Q: What chemical problem does this site on an O-acetyltransferase from Halobacteria pose for an antibody Fv?

A: It mixes small hydrophobic patches with many acidic side chains, so a binder must cover the former without leaving buried charges unpaired. All structures and binding effects here come from computation rather than measurement.

Q: These are the sequences.

Target: MTEDPRDRFDEWEQPEIRDGELTEYNWVVHKPEGLELAKYVDIGAFTVINAHAGILIESGVQIGPHCDIHSNSTIDGEEGPIVIRDGARIGSHTTILPNVEIGENALVGSHSLVCEDVPPGEFVTGVPATLKE

Starting Fv: VH: EVKLVESGPELKKPGETVKISCKASGFTYKNYIMNWVKQAPGKGLKWMGWILVGSGKPTYADDFKGRFAFSLETSASTAYLQINNLKNEDTATYFCARKTKRSNTGDYWGQGTTLTVSS VL: DIVMTQAPATLSVTPGDRVSLSCRASQSIAFAVYWYQQKSHESPRLLLKYASYSVSGIPSRFSGSGSGSDFTLTINSVEPEDVGMYYCQNTYRPPYTFGGGTKLEIK

Structure prediction before any mutation:
Amino acid sequence: MTEDPRDRFDEWEQPEIRDGELTEYNWVVHKPEGLELAKYVDIGAFTVINAHAGILIESGVQIGPHCDIHSNSTIDGEEGPIVIRDGARIGSHTTILPNVEIGENALVGSHSLVCEDVPPGEFVTGVPATLKE
Amino acid sequence: EVKLVESGPELKKPGETVKISCKASGFTYKNYIMNWVKQAPGKGLKWMGWILVGSGKPTYADDFKGRFAFSLETSASTAYLQINNLKNEDTATYFCARKTKRSNTGDYWGQGTTLTVSS
Amino acid sequence: DIVMTQAPATLSVTPGDRVSLSCRASQSIAFAVYWYQQKSHESPRLLLKYASYSVSGIPSRFSGSGSGSDFTLTINSVEPEDVGMYYCQNTYRPPYTFGGGTKLEIK
């Protein structure tokens, strides 16, 4: 029996994830051994997840289509884990760089470049993403 | 350069109140988390909670709900830890600590404020 | 709450030794553990983020490994300046509990 209350309404089925191949939901994971994906995570089509340096995605996270979530950036030589906390929502066409934590229930607007941690419950947007006032 | 400087040592009696300050300097960003950590004499580190510097919203670990209050004075770039109705068990060093926003850089810790509560 | 259990409580070593410090979480926390060093009368300093990721300015002799619930901090060749306390911290979810610490001392 899982502790996630969302199990009361729908049965979660873990997606089949093969390195570098589109899932049945049309998103892709590189180095899936580095990905910890919780239950009830909604990932939009054509999102690319590079888990080379570790990615933790907690329950109830929603990620829009066409996002780039890269724990390893070969262009600038940066790598490091990405952590997306419970209930965070990531708008479409968003890039999340290495070493970023997105806090519980945080909101990232569409078309954002997230270079810094996002505090719990906060809303960021833009290139680079900053707190929306 | 970011630096956290805490207020000096405090000597108090049970029942009194103390307010420890943590002044941040050398940074331009408001959207970060300030943690508070307790270390009783000869003991390990104990996470007390944090305050969101942007919104001022505090979060407390269960053992620190009640007599403990985190607050901010943003005009002075200062975070505060207030402890009411002091008890002997509050004798400890109290640290403020801030994580870096991104990357593999380190964190920032205040030098610690030693509080002694004795009758 | 996630309980972090460190062992041994004290580790007495000779400079140059390779040593390993254990940290066990009471549940899986994936890679979400930080390691700190605290020298006598100093503030803690972060050694490693997320189990194994080095922090800038930390000597390369410090390395970390593990995932899930079992984590290890390794010092490849202990130096006299490494004397102090070593703490792991759960960074998976609040409360962000620390382990009880391991004291490293020189024989």

How are residues labelled?

A: Numbering runs sequentially along each chain. H: and L: mark the binder's heavy and light chains; unprefixed residues are the target's.

Q: Would you expect L:Ala32 to Leu to loosen the starting design's hold?

A: No, it tightens the predicted hold. Alanine has no steady contact, whereas leucine reaches Val83, probably filling out a hydrophobic patch, although H:Arg102 loses some contacts. This becomes the best design so far.

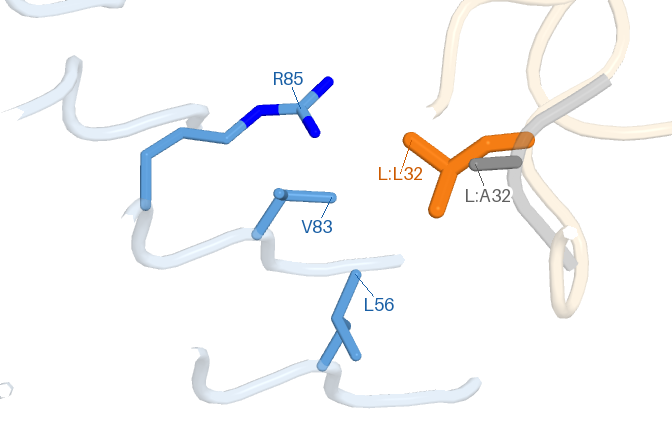
L:Ala32 to Leu near Leu56, Val83 and Arg85, with the old side chain gray, the new one orange and target residues blue. In every panel, a dashed line is a polar contact in that particular model; the text follows the consensus of the predictions, so the two can differ.

Q: How do H:Ser103 to Asn, L:Phe31 to Gly and L:Leu32 to Pro together change binding?

A: They severely erode predicted binding, leaving no reliable pose. Serine only grazes Glu78 and Asn99, but L:Phe31 covers Gly54, Ile55, Leu56, Pro81 and Val83, and L:Leu32 also meets Val83. Stripping that cover is a plausible cause, though no substitution is isolated.

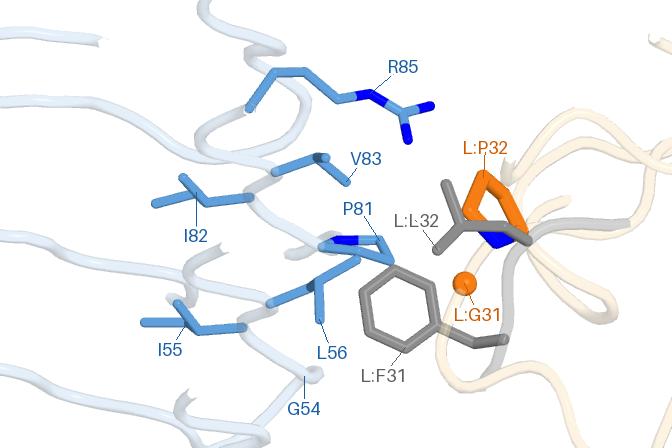
L:Phe31 to Gly and L:Leu32 to Pro, overlaid on the earlier pose near Leu56, Pro81 and Val83.

Q: True or false: with L:Ala30 to Ser and L:Tyr50 to Val, binding falls below the best design so far.

A: True, it is predicted to bind less well. Serine turns a glancing contact with Glu36 into a hydrogen bond. Valine keeps tyrosine's contact with Pro81 but loses Val83 and the hydrogen bond to Glu101, which may outweigh that gain. Neither is kept.

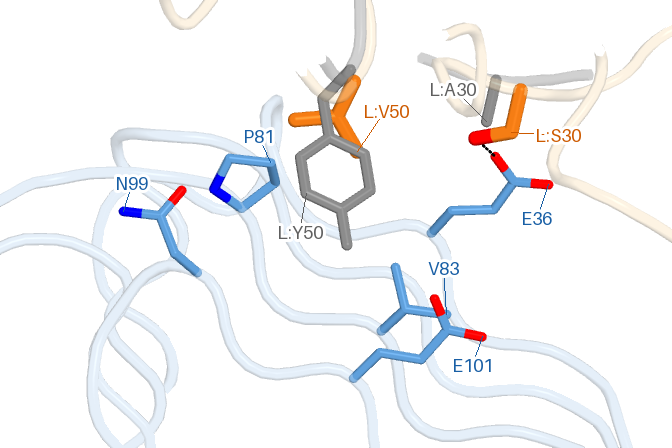
L:Tyr50 to Val and L:Ala30 to Ser, with Glu36, Pro81, Val83 and Glu101.

Q: What does H:Leu52 to Val do to binding?

A: It strengthens predicted binding and is kept. Leucine rests on Pro120; valine meets Glu122 instead, and the H:Ser55 backbone gains a hydrogen bond to that glutamate. The shorter side chain may let the loop settle closer.

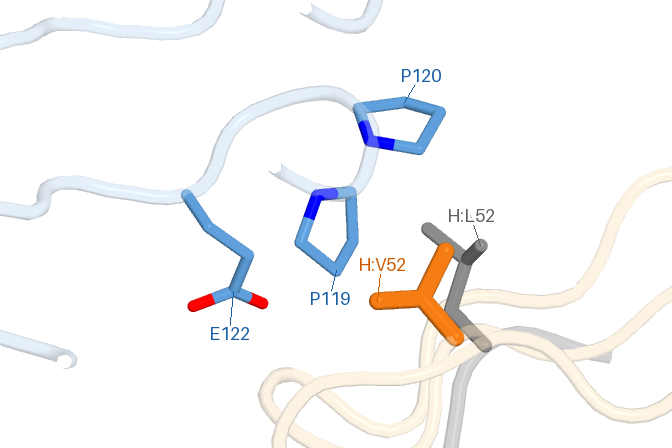
H:Leu52 to Val beside Pro119, Pro120 and Glu122.

Q: Would you expect H:Gly54 to Ile to loosen the hold?

A: Yes, the modelled hold loosens, so glycine stays. Glycine merely brushes Glu122, while isoleucine lies against Leu131. Contacts form and break elsewhere, with H:Arg102 leaving Glu116. A rigid, branched side chain may fit this loop awkwardly.

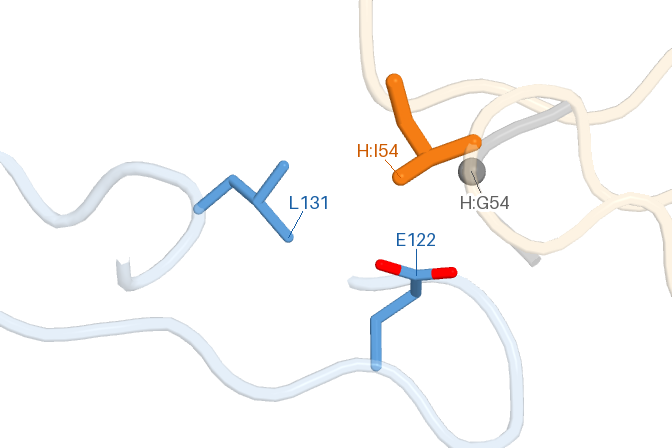
H:Gly54 to Ile near Glu122 and Leu131.

Q: Explain briefly how H:Gly54 to Arg changes binding.

A: It leaves predicted binding about as is, and glycine stays. Arginine lies along Glu122 and Leu131, hydrogen-bonds to the Lys132 backbone and forms a salt bridge with Glu133, while the H:Ser55 bond disappears. Exposed charge pairs often gain little over contact with water, which may apply here.

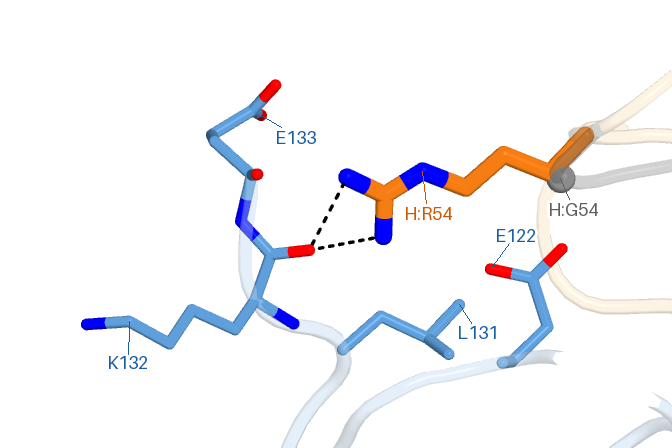
H:Gly54 to Arg with Glu122, Leu131, Lys132 and Glu133.

Q: True or false: H:Asn31 to Phe with L:Tyr92 to Asp binds less well than the best design so far.

A: True, far less well in the prediction, so both are dropped. Phenylalanine extends asparagine's Leu131 contact to Pro119, Val124 and Thr130. Aspartate keeps the backbone bond to Arg85 and adds a salt bridge there, but loses Leu56 and sits near Glu58. Repulsion from that glutamate could be responsible, as could L:Phe31 slipping off Gly54 and Ile55.

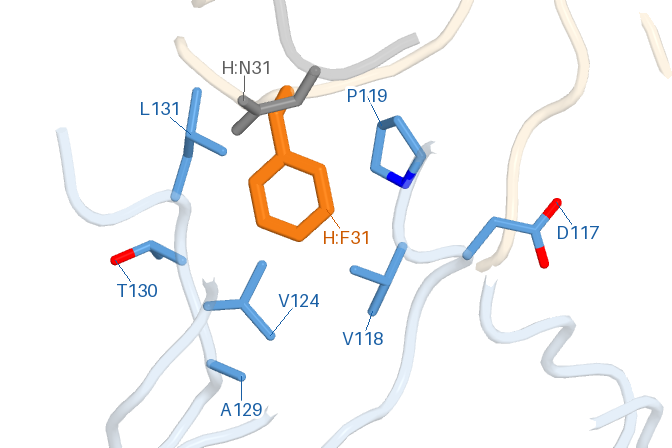
H:Asn31 to Phe near Pro119, Val124, Thr130 and Leu131.

Q: What do H:Gly54 to Ala and L:Tyr53 to Trp do?

A: They strengthen predicted binding, and both are carried forward. Alanine reaches Leu131 with little bulk. Tryptophan trades tyrosine's hydrogen bond to the Ala53 backbone for packing on that residue, while still covering Glu79, Gly80 and Pro81. A broad ring plausibly suits this stretch, but the credit cannot be divided.

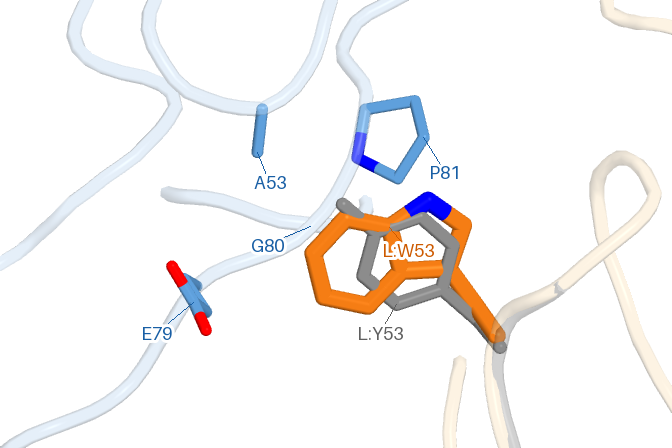
L:Tyr53 to Trp with Ala53, Glu79, Gly80 and Pro81.

Q: Would you expect H:Lys101 to Arg, L:Ser52 to Lys and L:Tyr92 to Phe to loosen the hold?

A: No, the computed hold tightens, and all three are kept. Where H:Lys101 simply touches Glu116, arginine forms a salt bridge with it and reaches Asp117, a natural match for this acidic loop. Phenylalanine retains the backbone bond to Arg85 and contacts Leu56. Neither residue at L:52 makes steady contact. Which substitution matters most is unresolved.

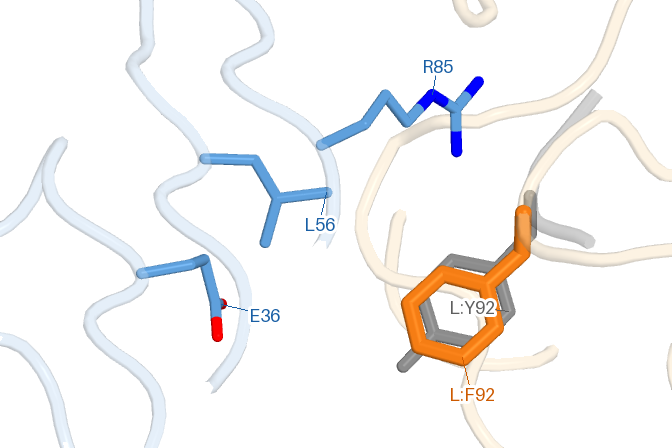
L:Tyr92 to Phe near Glu36, Leu56 and Arg85.

Q: How do H:Arg102 to Glu, L:Phe31 to Leu and L:Tyr50 to Ile change binding?

A: They sharply erode predicted binding, and no dependable pose emerges. H:Arg102 pairs with Glu78 and hydrogen-bonds to the backbones of Pro98 and Cys115; glutamate would bring negative charge into acidic surroundings. Both rings over Pro81 and Val83 also go, so several causes are possible. None is kept.

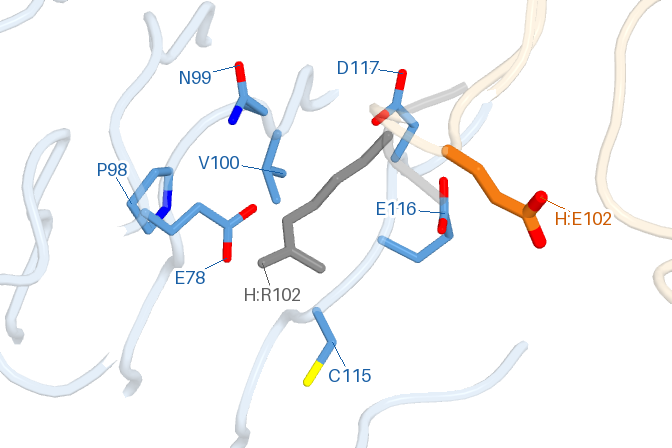
H:Arg102 to Glu, overlaid on the earlier pose near Glu78, Pro98, Cys115 and Glu116.

Q: True or false: with L:Phe92 to Leu, binding falls below the best design so far.

A: False; it is predicted to bind about as well. Leucine loses Leu56 but keeps the backbone bond to Arg85, suggesting that the ring is dispensable. Phenylalanine stays.

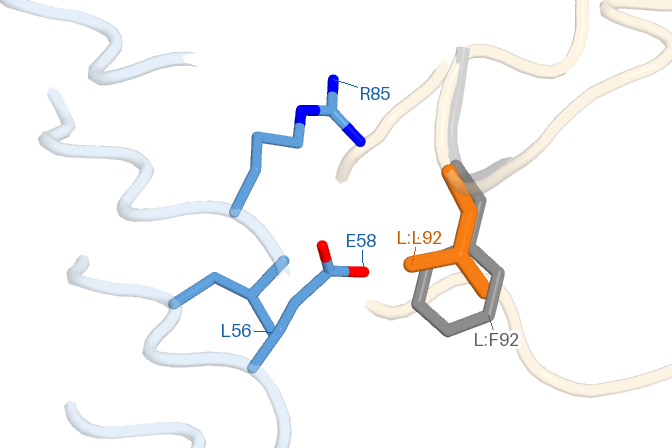
L:Phe92 to Leu near Leu56, Glu58 and Arg85.

Q: What does H:Val52 to Ile do?

A: It weakens predicted binding, so valine remains. Both touch Pro120, but H:Ile33 now loses that proline, and H:Arg102 loses Leu97 and its backbone bond to Asp117. As with leucine, the extra carbon may disturb a close fit.

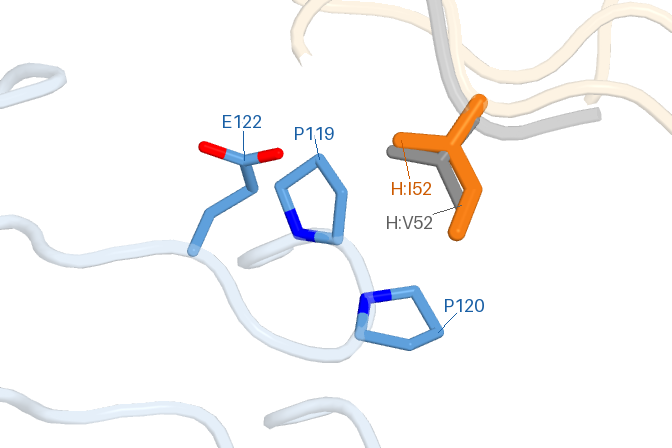
H:Val52 to Ile beside Pro119, Pro120 and Glu122.

Q: Would you expect H:Ser103 to Leu to loosen the hold?

A: Yes, it loosens in the model, and serine stays. Serine now hydrogen-bonds to Glu116 through both backbone and side chain. Leucine, lacking a hydroxyl, rests on Asn99 instead, and neighbouring H:Arg102 loses packing on Leu97, Cys115 and Glu116. Serine probably helps seat the loop.

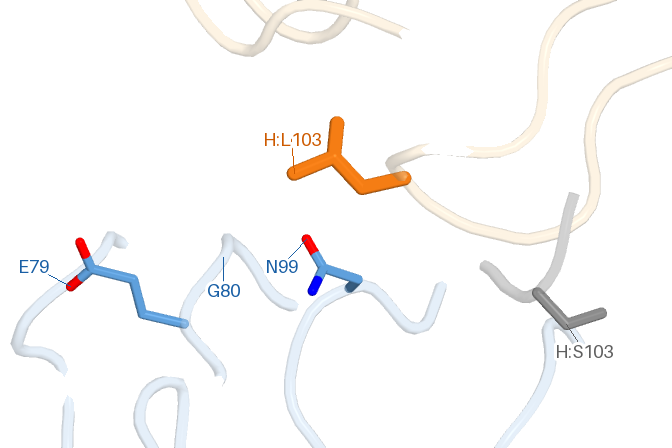
H:Ser103 to Leu near Glu79, Gly80 and Asn99, with the old binder overlaid on the new pose.

Q: Explain briefly how H:Arg102 to Ile changes binding.

A: It erodes predicted binding. Isoleucine contacts Pro81, Asn99, Val100 and Glu101 and keeps the backbone bond to Asp117, but forfeits the Glu78 salt bridge and the bonds to Pro98, Cys115 and Glu116. Hydrophobic packing apparently cannot replace that polar network, so arginine stays.

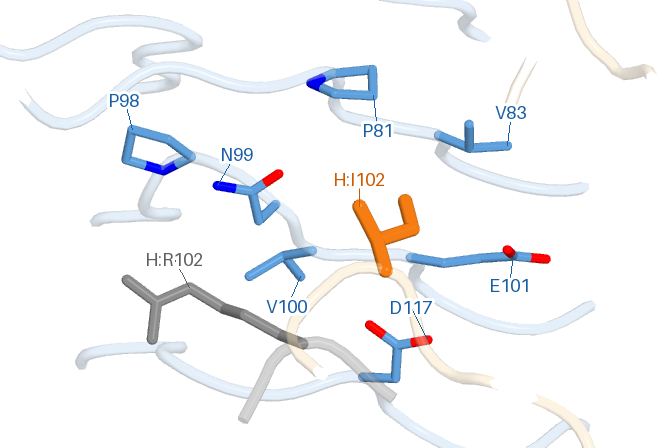
H:Arg102 to Ile near Pro81, Asn99, Val100, Glu101 and Asp117.

Q: Which design is best overall?

A: The one combining H:Val52, H:Ala54, H:Arg101, L:Leu32, L:Lys52, L:Trp53 and L:Phe92. Its interface is confidently modelled, and its predicted binding is far better than the starting design's.

Final Fv: VH: EVKLVESGPELKKPGETVKISCKASGFTYKNYIMNWVKQAPGKGLKWMGWIVVASGKPTYADDFKGRFAFSLETSASTAYLQINNLKNEDTATYFCARKTRRSNTGDYWGQGTTLTVSS VL: DIVMTQAPATLSVTPGDRVSLSCRASQSIAFLVYWYQQKSHESPRLLLKYAKWSVSGIPSRFSGSGSGSDFTLTINSVEPEDVGMYYCQNTFRPPYTFGGGTKLEIK

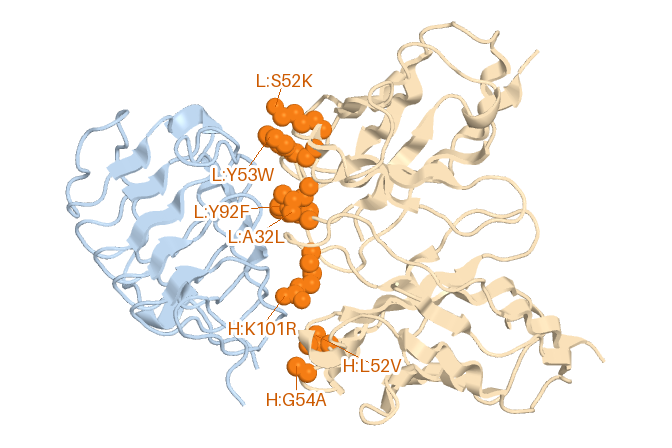
The final complex, with the target pale blue, the binder pale orange and side chains that differ from the start as orange spheres.

Q: What does this target want from a binder?

A: The predictions favor hydrophobic cover from the light chain: L:Phe31 and L:Leu32 over Leu56 and Val83, L:Tyr50 bridging to Glu101, and a broad ring at L:53 over Pro81. At L:92, phenylalanine or leucine serves, with the backbone holding Arg85.

On the heavy chain, they favor positive charges and hydrogen-bond donors facing Glu78, Glu116 and Asp117, above all H:Arg102, flanked by H:Arg101 and H:Ser103. Near Pro120 and Glu122, compact residues fare best: valine at H:52 and probably alanine at H:54.

They argue against isoleucine at either of those positions and against hydrophobic replacements at H:102 or H:103. On the less certain evidence of combined substitutions, also avoid removing the rings at L:31 and L:50 or placing acids near the target's glutamates.